The site on this thermonuclease family protein from Alphaproteobacteria is mostly loop, and it poses a problem of mixed chemistry. One stretch presents isoleucine and methionine, while another sets a pair of prolines between an asparagine and an arginine. A binder has to cover nonpolar surface while accommodating the polar side chains and backbone around it. All structures and changes in binding described here are computed, not measured.

The target sequence is: MPALAAAVSFPRCAIMPVGNCVVDGDTFHYDGLKIRIADIDTPETNPPRCAYEADLGRRATSRLQQLLAAGPIDLRRIDRDEDTYGRKLRIVMRDGQSIGRILVAEGLARTWTGRRQPWC

The starting design, a helical minibinder of 86 residues, is: DEALFEYMMEEFKDMARKYRRTGREIVRKGRNRRLEREFERDMRRFERYAERRMRRVRDNPYALIKALEEITEFMVAFLIKYEANQ

Predicted structure:
Amino acid sequence: MPALAAAVSFPRCAIMPVGNCVVDGDTFHYDGLKIRIADIDTPETNPPRCAYEADLGRRATSRLQQLLAAGPIDLRRIDRDEDTYGRKLRIVMRDGQSIGRILVAEGLARTWTGRRQPWC
Amino acid sequence: DEALFEYMMEEFKDMARKYRRTGREIVRKGRNRRLEREFERDMRRFERYAERRMRRVRDNPYALIKALEEITEFMVAFLIKYEANQ
């Protein structure tokens, strides 16, 4: 069993989330907060608008689970603390590296430009 | 328990509203009135089926969660079917 057996778990969120869990590639629950990763946008998964968005969104979700479970993270604040839905806006860091930037480099996310861009 | 069932039924209804809106946007782009009518009919039938399925297991929390997970998977496939038929 790799690091999963010894590391903090980040499963997919159940319909009634309890504890740490991942909603999709840019949204997760951590330490009692719902976090939106502020510097990226990932494909929508519920509902997706096309097969490409559904597949890429699923892959982004799984990759975020792996990245979050790999070790401790730091949440870096930005000027705005919450979005209009009450999610905490944070840049997620590990050892000086942005986890959001990793997702962008792997083609699973795009840099956030201030508005949602279509995937289809 | 009754509280769990009501919570999950409301979650389903919220999700169904989102899927209806997105599906309407998808089929309108194709400008095919027959597909639009088929989408509306099929979505209504699916929503009724899904509600009945959840009610059949309303007293079993495990089965209720599993049903909603499967219903969600079917809704994704349903939207993708209509997007592909544009």

Each trial makes substitutions in the incumbent, the best binder so far. The first pairs E25P in helix 1 with I80Y in helix 3. E25 forms a salt bridge with target R49, and I80 rests on target C50 and A51. The pair is predicted to hurt binding, and no reliable pose emerges. Proline may disrupt the helix or tyrosine may crowd its site, but the effects cannot be separated.

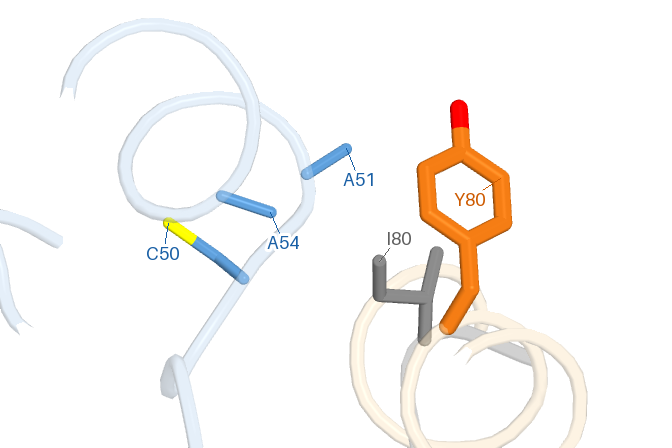
I80Y is laid onto the earlier design's pose near target C50, A51 and A54, with the old side chain gray, the new one orange and target residues blue. Throughout, dashed lines are the polar contacts of just the one model drawn; the description keeps to bonds found in a majority of the models.

Trial 2 combines M8R and I26L in helix 1, where M8 lies against target I15 and I26 grazes target R49. Modelled binding moves downward relative to the incumbent. The variant cannot be placed with confidence, though a charge beside nonpolar I15 is a plausible liability.

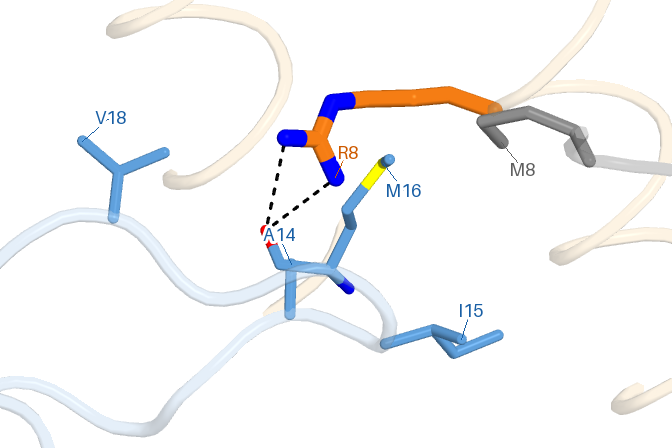
M8R is shown with target A14, I15, M16 and V18.

Trial 3 makes I26L alone, at the fringe of target R49. Predicted binding gets worse, again without a dependable pose. So faint a contact does not explain the loss, but the result means that M8R need not be responsible for the preceding one.

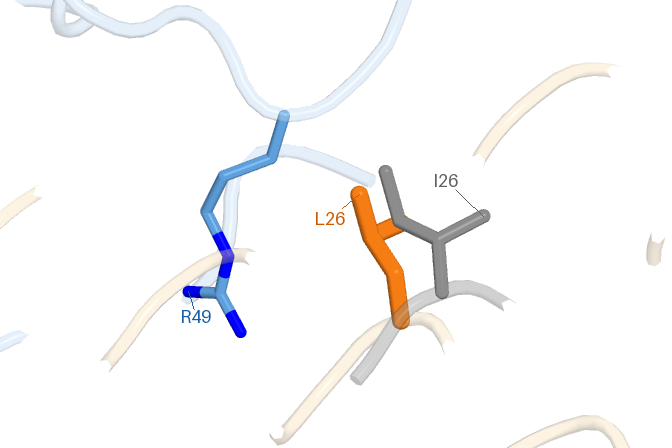
I26L is shown with target R49.

Trial 4 makes Y19W in helix 1, replacing a tyrosine that hydrogen-bonds to target N46 and lies against N46 and P47. The sequence containing it is predicted to bind more loosely, and its placement is uncertain. Tryptophan is also aromatic, so the site probably depends on tyrosine's particular shape or the position of its hydroxyl.

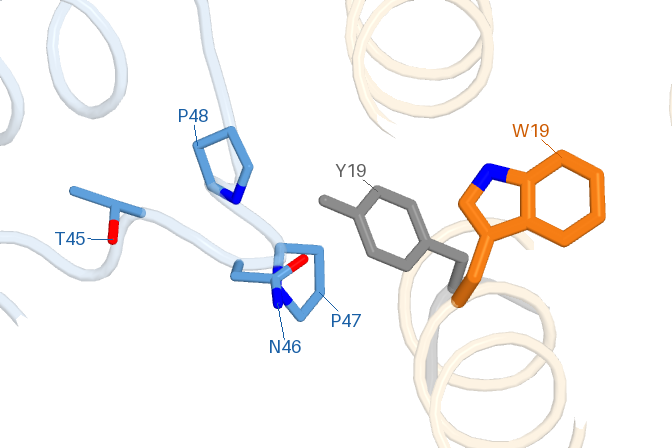
Y19W is laid onto the earlier design's pose beside target T45, N46, P47 and P48.

Trial 5 joins K18F in helix 1 to L68V in helix 3. K18 brushes target P47, and L68 sits against target I15. The variant is a worse predicted binder than the incumbent, with no clear pose. Valine may fall short of I15, or phenylalanine may fit poorly in place of a flexible lysine.

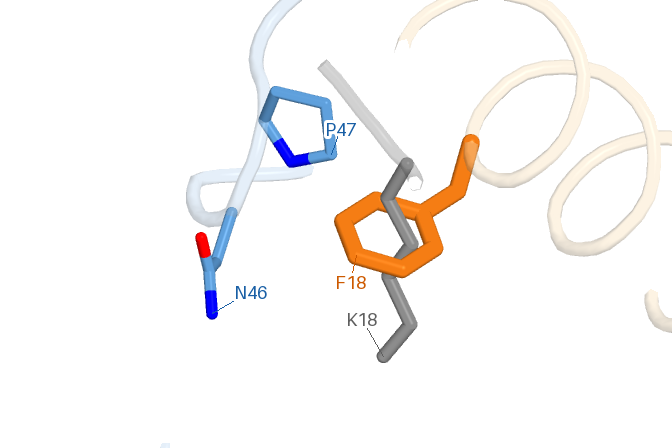
K18F is shown with target N46 and P47.

Trial 6 makes L79T in helix 3, where leucine meets target P47. The variant is expected to bind more weakly. Its contacts are unresolved, but the shorter, more polar threonine probably covers the proline less well and is less suited to a helix.

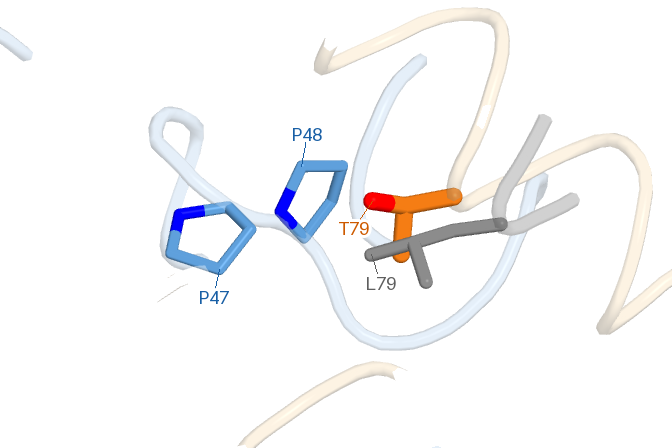
L79T is shown with target P47 and P48.

Trial 7 makes E25Y, replacing the glutamate that pairs with target R49. In the prediction, the substitution seems not to matter, and the incumbent stays. Tyrosine lies against R49, so packing may make up for the lost salt bridge.

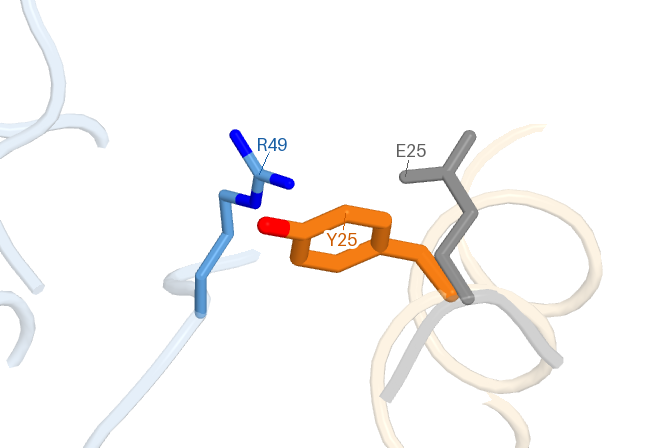
E25Y is shown with target R49.

Trial 8 combines L68M and I80E in helix 3. L68 contacts target I15, while I80 contacts target C50 and A51. Computed binding falls, and no trustworthy pose results. Glutamate may suit that nonpolar patch poorly, although the change at position 68 could also contribute.

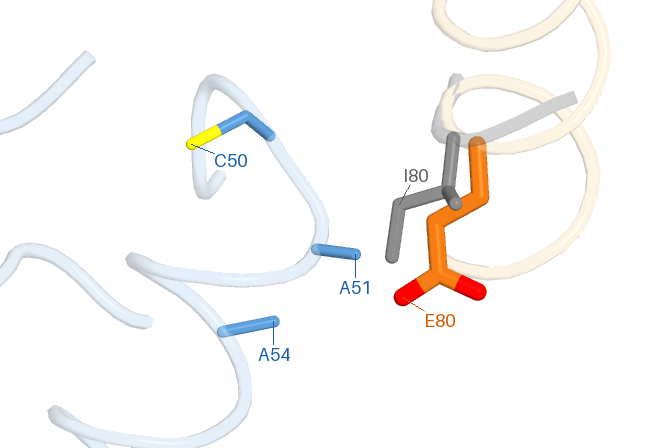
I80E is laid onto the earlier design's pose near target C50, A51 and A54.

Trial 9 makes I65Q in helix 3, where isoleucine has no persistent contact with the target. Predicted binding gets far better, and the variant becomes the incumbent. Q65 now rests against target A14. A neutral amide on a flexible side chain plausibly suits this loop, where backbone polar groups border nonpolar side chains.

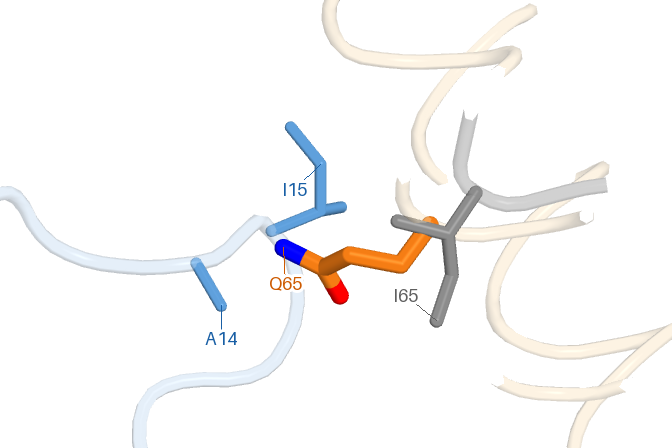
I65Q is shown with target A14 and I15.

Trial 10 pairs Y19L with E83L. Y19 engages target N46 and P47, and E83, near the end of helix 3, touches target C50. This sequence is predicted to bind far more loosely and has no settled pose. Leucine cannot supply the hydrogen bond to N46, a likely cost, though the share due to E83L is unknown.

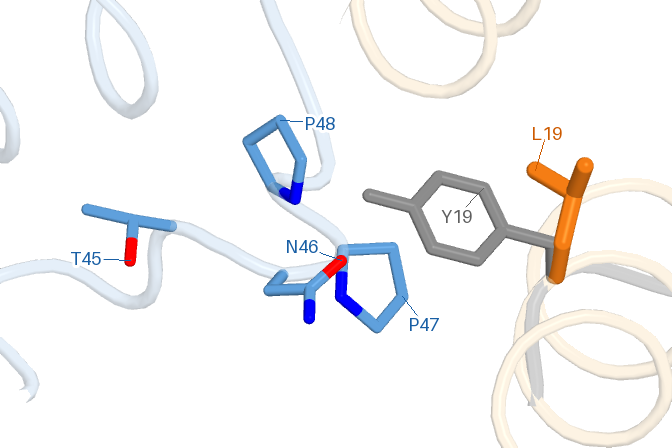
Y19L is laid onto the earlier design's pose beside target T45, N46, P47 and P48.

Trial 11 makes A50V in the binder's helix 2 and M75H in helix 3, replacing residues without steady target contacts. The variant is a better predicted binder, and both substitutions are carried forward. H75 lies against target P47 and P48 and hydrogen-bonds to the P48 backbone, while V50 stays off the interface. Binder L79 gains target P48, R49 and C50, whereas binder V76 loses P48 and binder I80 loses C50 and A51. A ring that both packs and hydrogen-bonds may suit the proline loop, but neither substitution is tested alone.

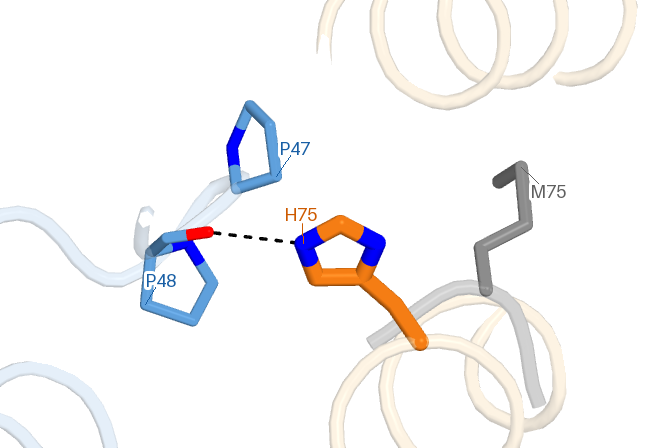
M75H is shown with target P47 and P48.

Trial 12 makes M15F in helix 1, where the binder's methionine only skims target I15 and N46. The variant is computed to bind far more weakly. F15 settles against target I15, while binder M8 loses its contact there. The rigid ring may therefore gain its place by disturbing existing packing.

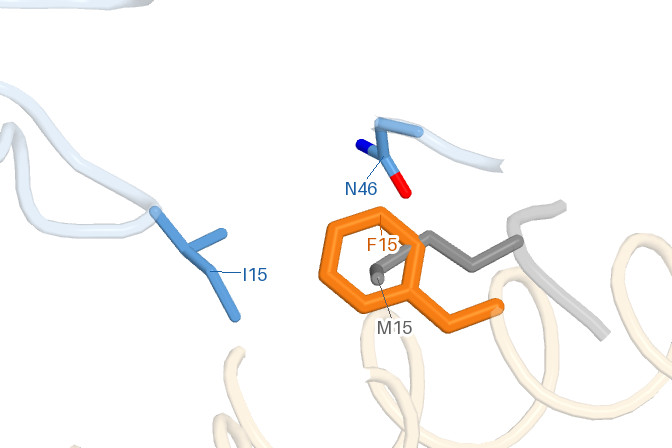
Binder substitution M15F is shown with target I15 and N46.

Trial 13 makes L35M and Y49R in the binder's helix 2, where neither original residue has a lasting target contact. The pair is predicted to help binding, and both enter the incumbent. Neither new residue engages the target steadily, although binder L79 gains target A51. The effect may be indirect, and the contacts do not establish its cause.

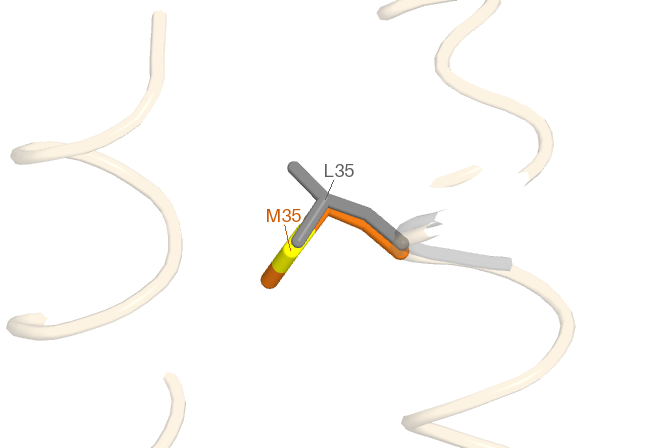
L35M is shown with no target residue close enough to be drawn.

Trial 14 combines M15V and L79F. Binder M15 lightly touches target I15 and N46, while L79 now spans target P48, R49, C50 and A51. Modelled binding drops sharply, leaving the pose undetermined. As with threonine earlier, phenylalanine may fail to match leucine's fit, though M15V could also be responsible.

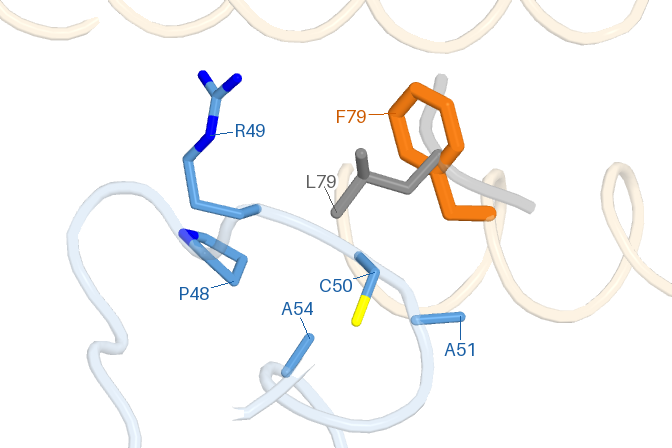
L79F is shown with target P48, R49, C50, A51 and A54.

Trial 15 pairs Y19Q with Q65E. Y19 retains its contacts with target N46 and P47, while Q65 touches target A14 and by now hydrogen-bonds to the backbone of target I15. Predicted binding gets far worse, with no reliable pose. Glutamine lacks tyrosine's ring, and glutamate replaces a hydrogen-bond donor with a negative charge, so either could account for the loss.

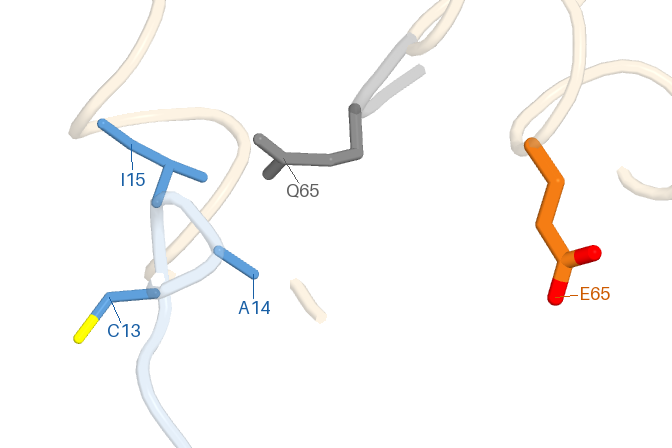
Q65E is laid onto the earlier design's pose near target C13, A14 and I15.

Trial 16 makes Y19A and I26P in helix 1. Y19 sits on target N46 and P47, and I26 now rests against target R49. The sequence is expected to bind far more loosely, and its placement is unresolved. Alanine removes the ring and hydroxyl, while proline may distort the helix.

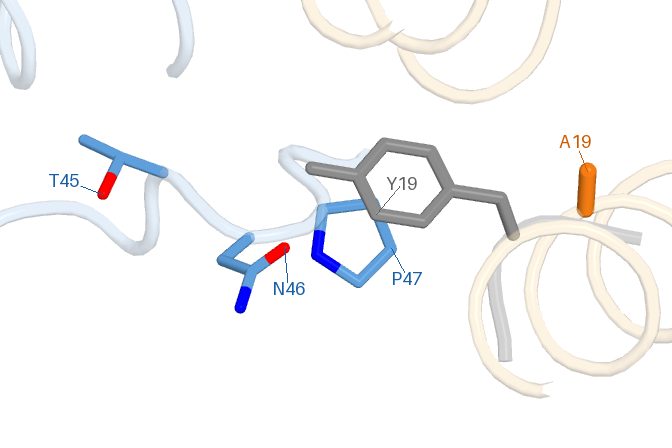
Y19A is laid onto the earlier design's pose beside target T45, N46 and P47.

The best design overall comes from trial 13 and carries L35M, Y49R, A50V, I65Q and M75H. It is predicted to bind far better than the starting design, and its interface is modelled with confidence.

Its sequence is: DEALFEYMMEEFKDMARKYRRTGREIVRKGRNRRMEREFERDMRRFERRVERRMRRVRDNPYALQKALEEITEFHVAFLIKYEANQ

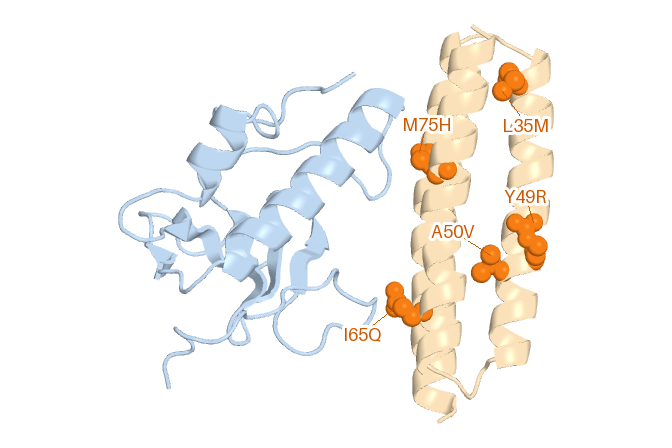
The whole final complex shows the target in pale blue and the binder in pale orange, with side chains that differ from the start as orange spheres.

The predictions favor a binder that covers both target loops and adds hydrogen bonds along their edges. At target A14 to M16, binder Y7, M8, E11 and L68 supply packing, while a neutral amide at position 65 reaches the backbone. That glutamine gives the only predicted gain traced to a single substitution.

Along target N46 to A51, the predictions favor tyrosine at binder position 19 and leucine at 79. Binder K18, H75 and E83 combine packing with hydrogen bonds to the target backbone, and T22 and I26 rest against target R49. Position 25 accepts either glutamate or tyrosine beside that arginine. H75 and the helix 2 substitutions are supported only in the pairs in which they appear.

The predictions argue against bulkier rings at binder positions 15 and 19, threonine at 79, and even the conservative change to leucine at 26. Prolines within helix 1 and new charges at positions 8, 65 and 80 also look unfavorable, though less certainly, because each comes with another substitution.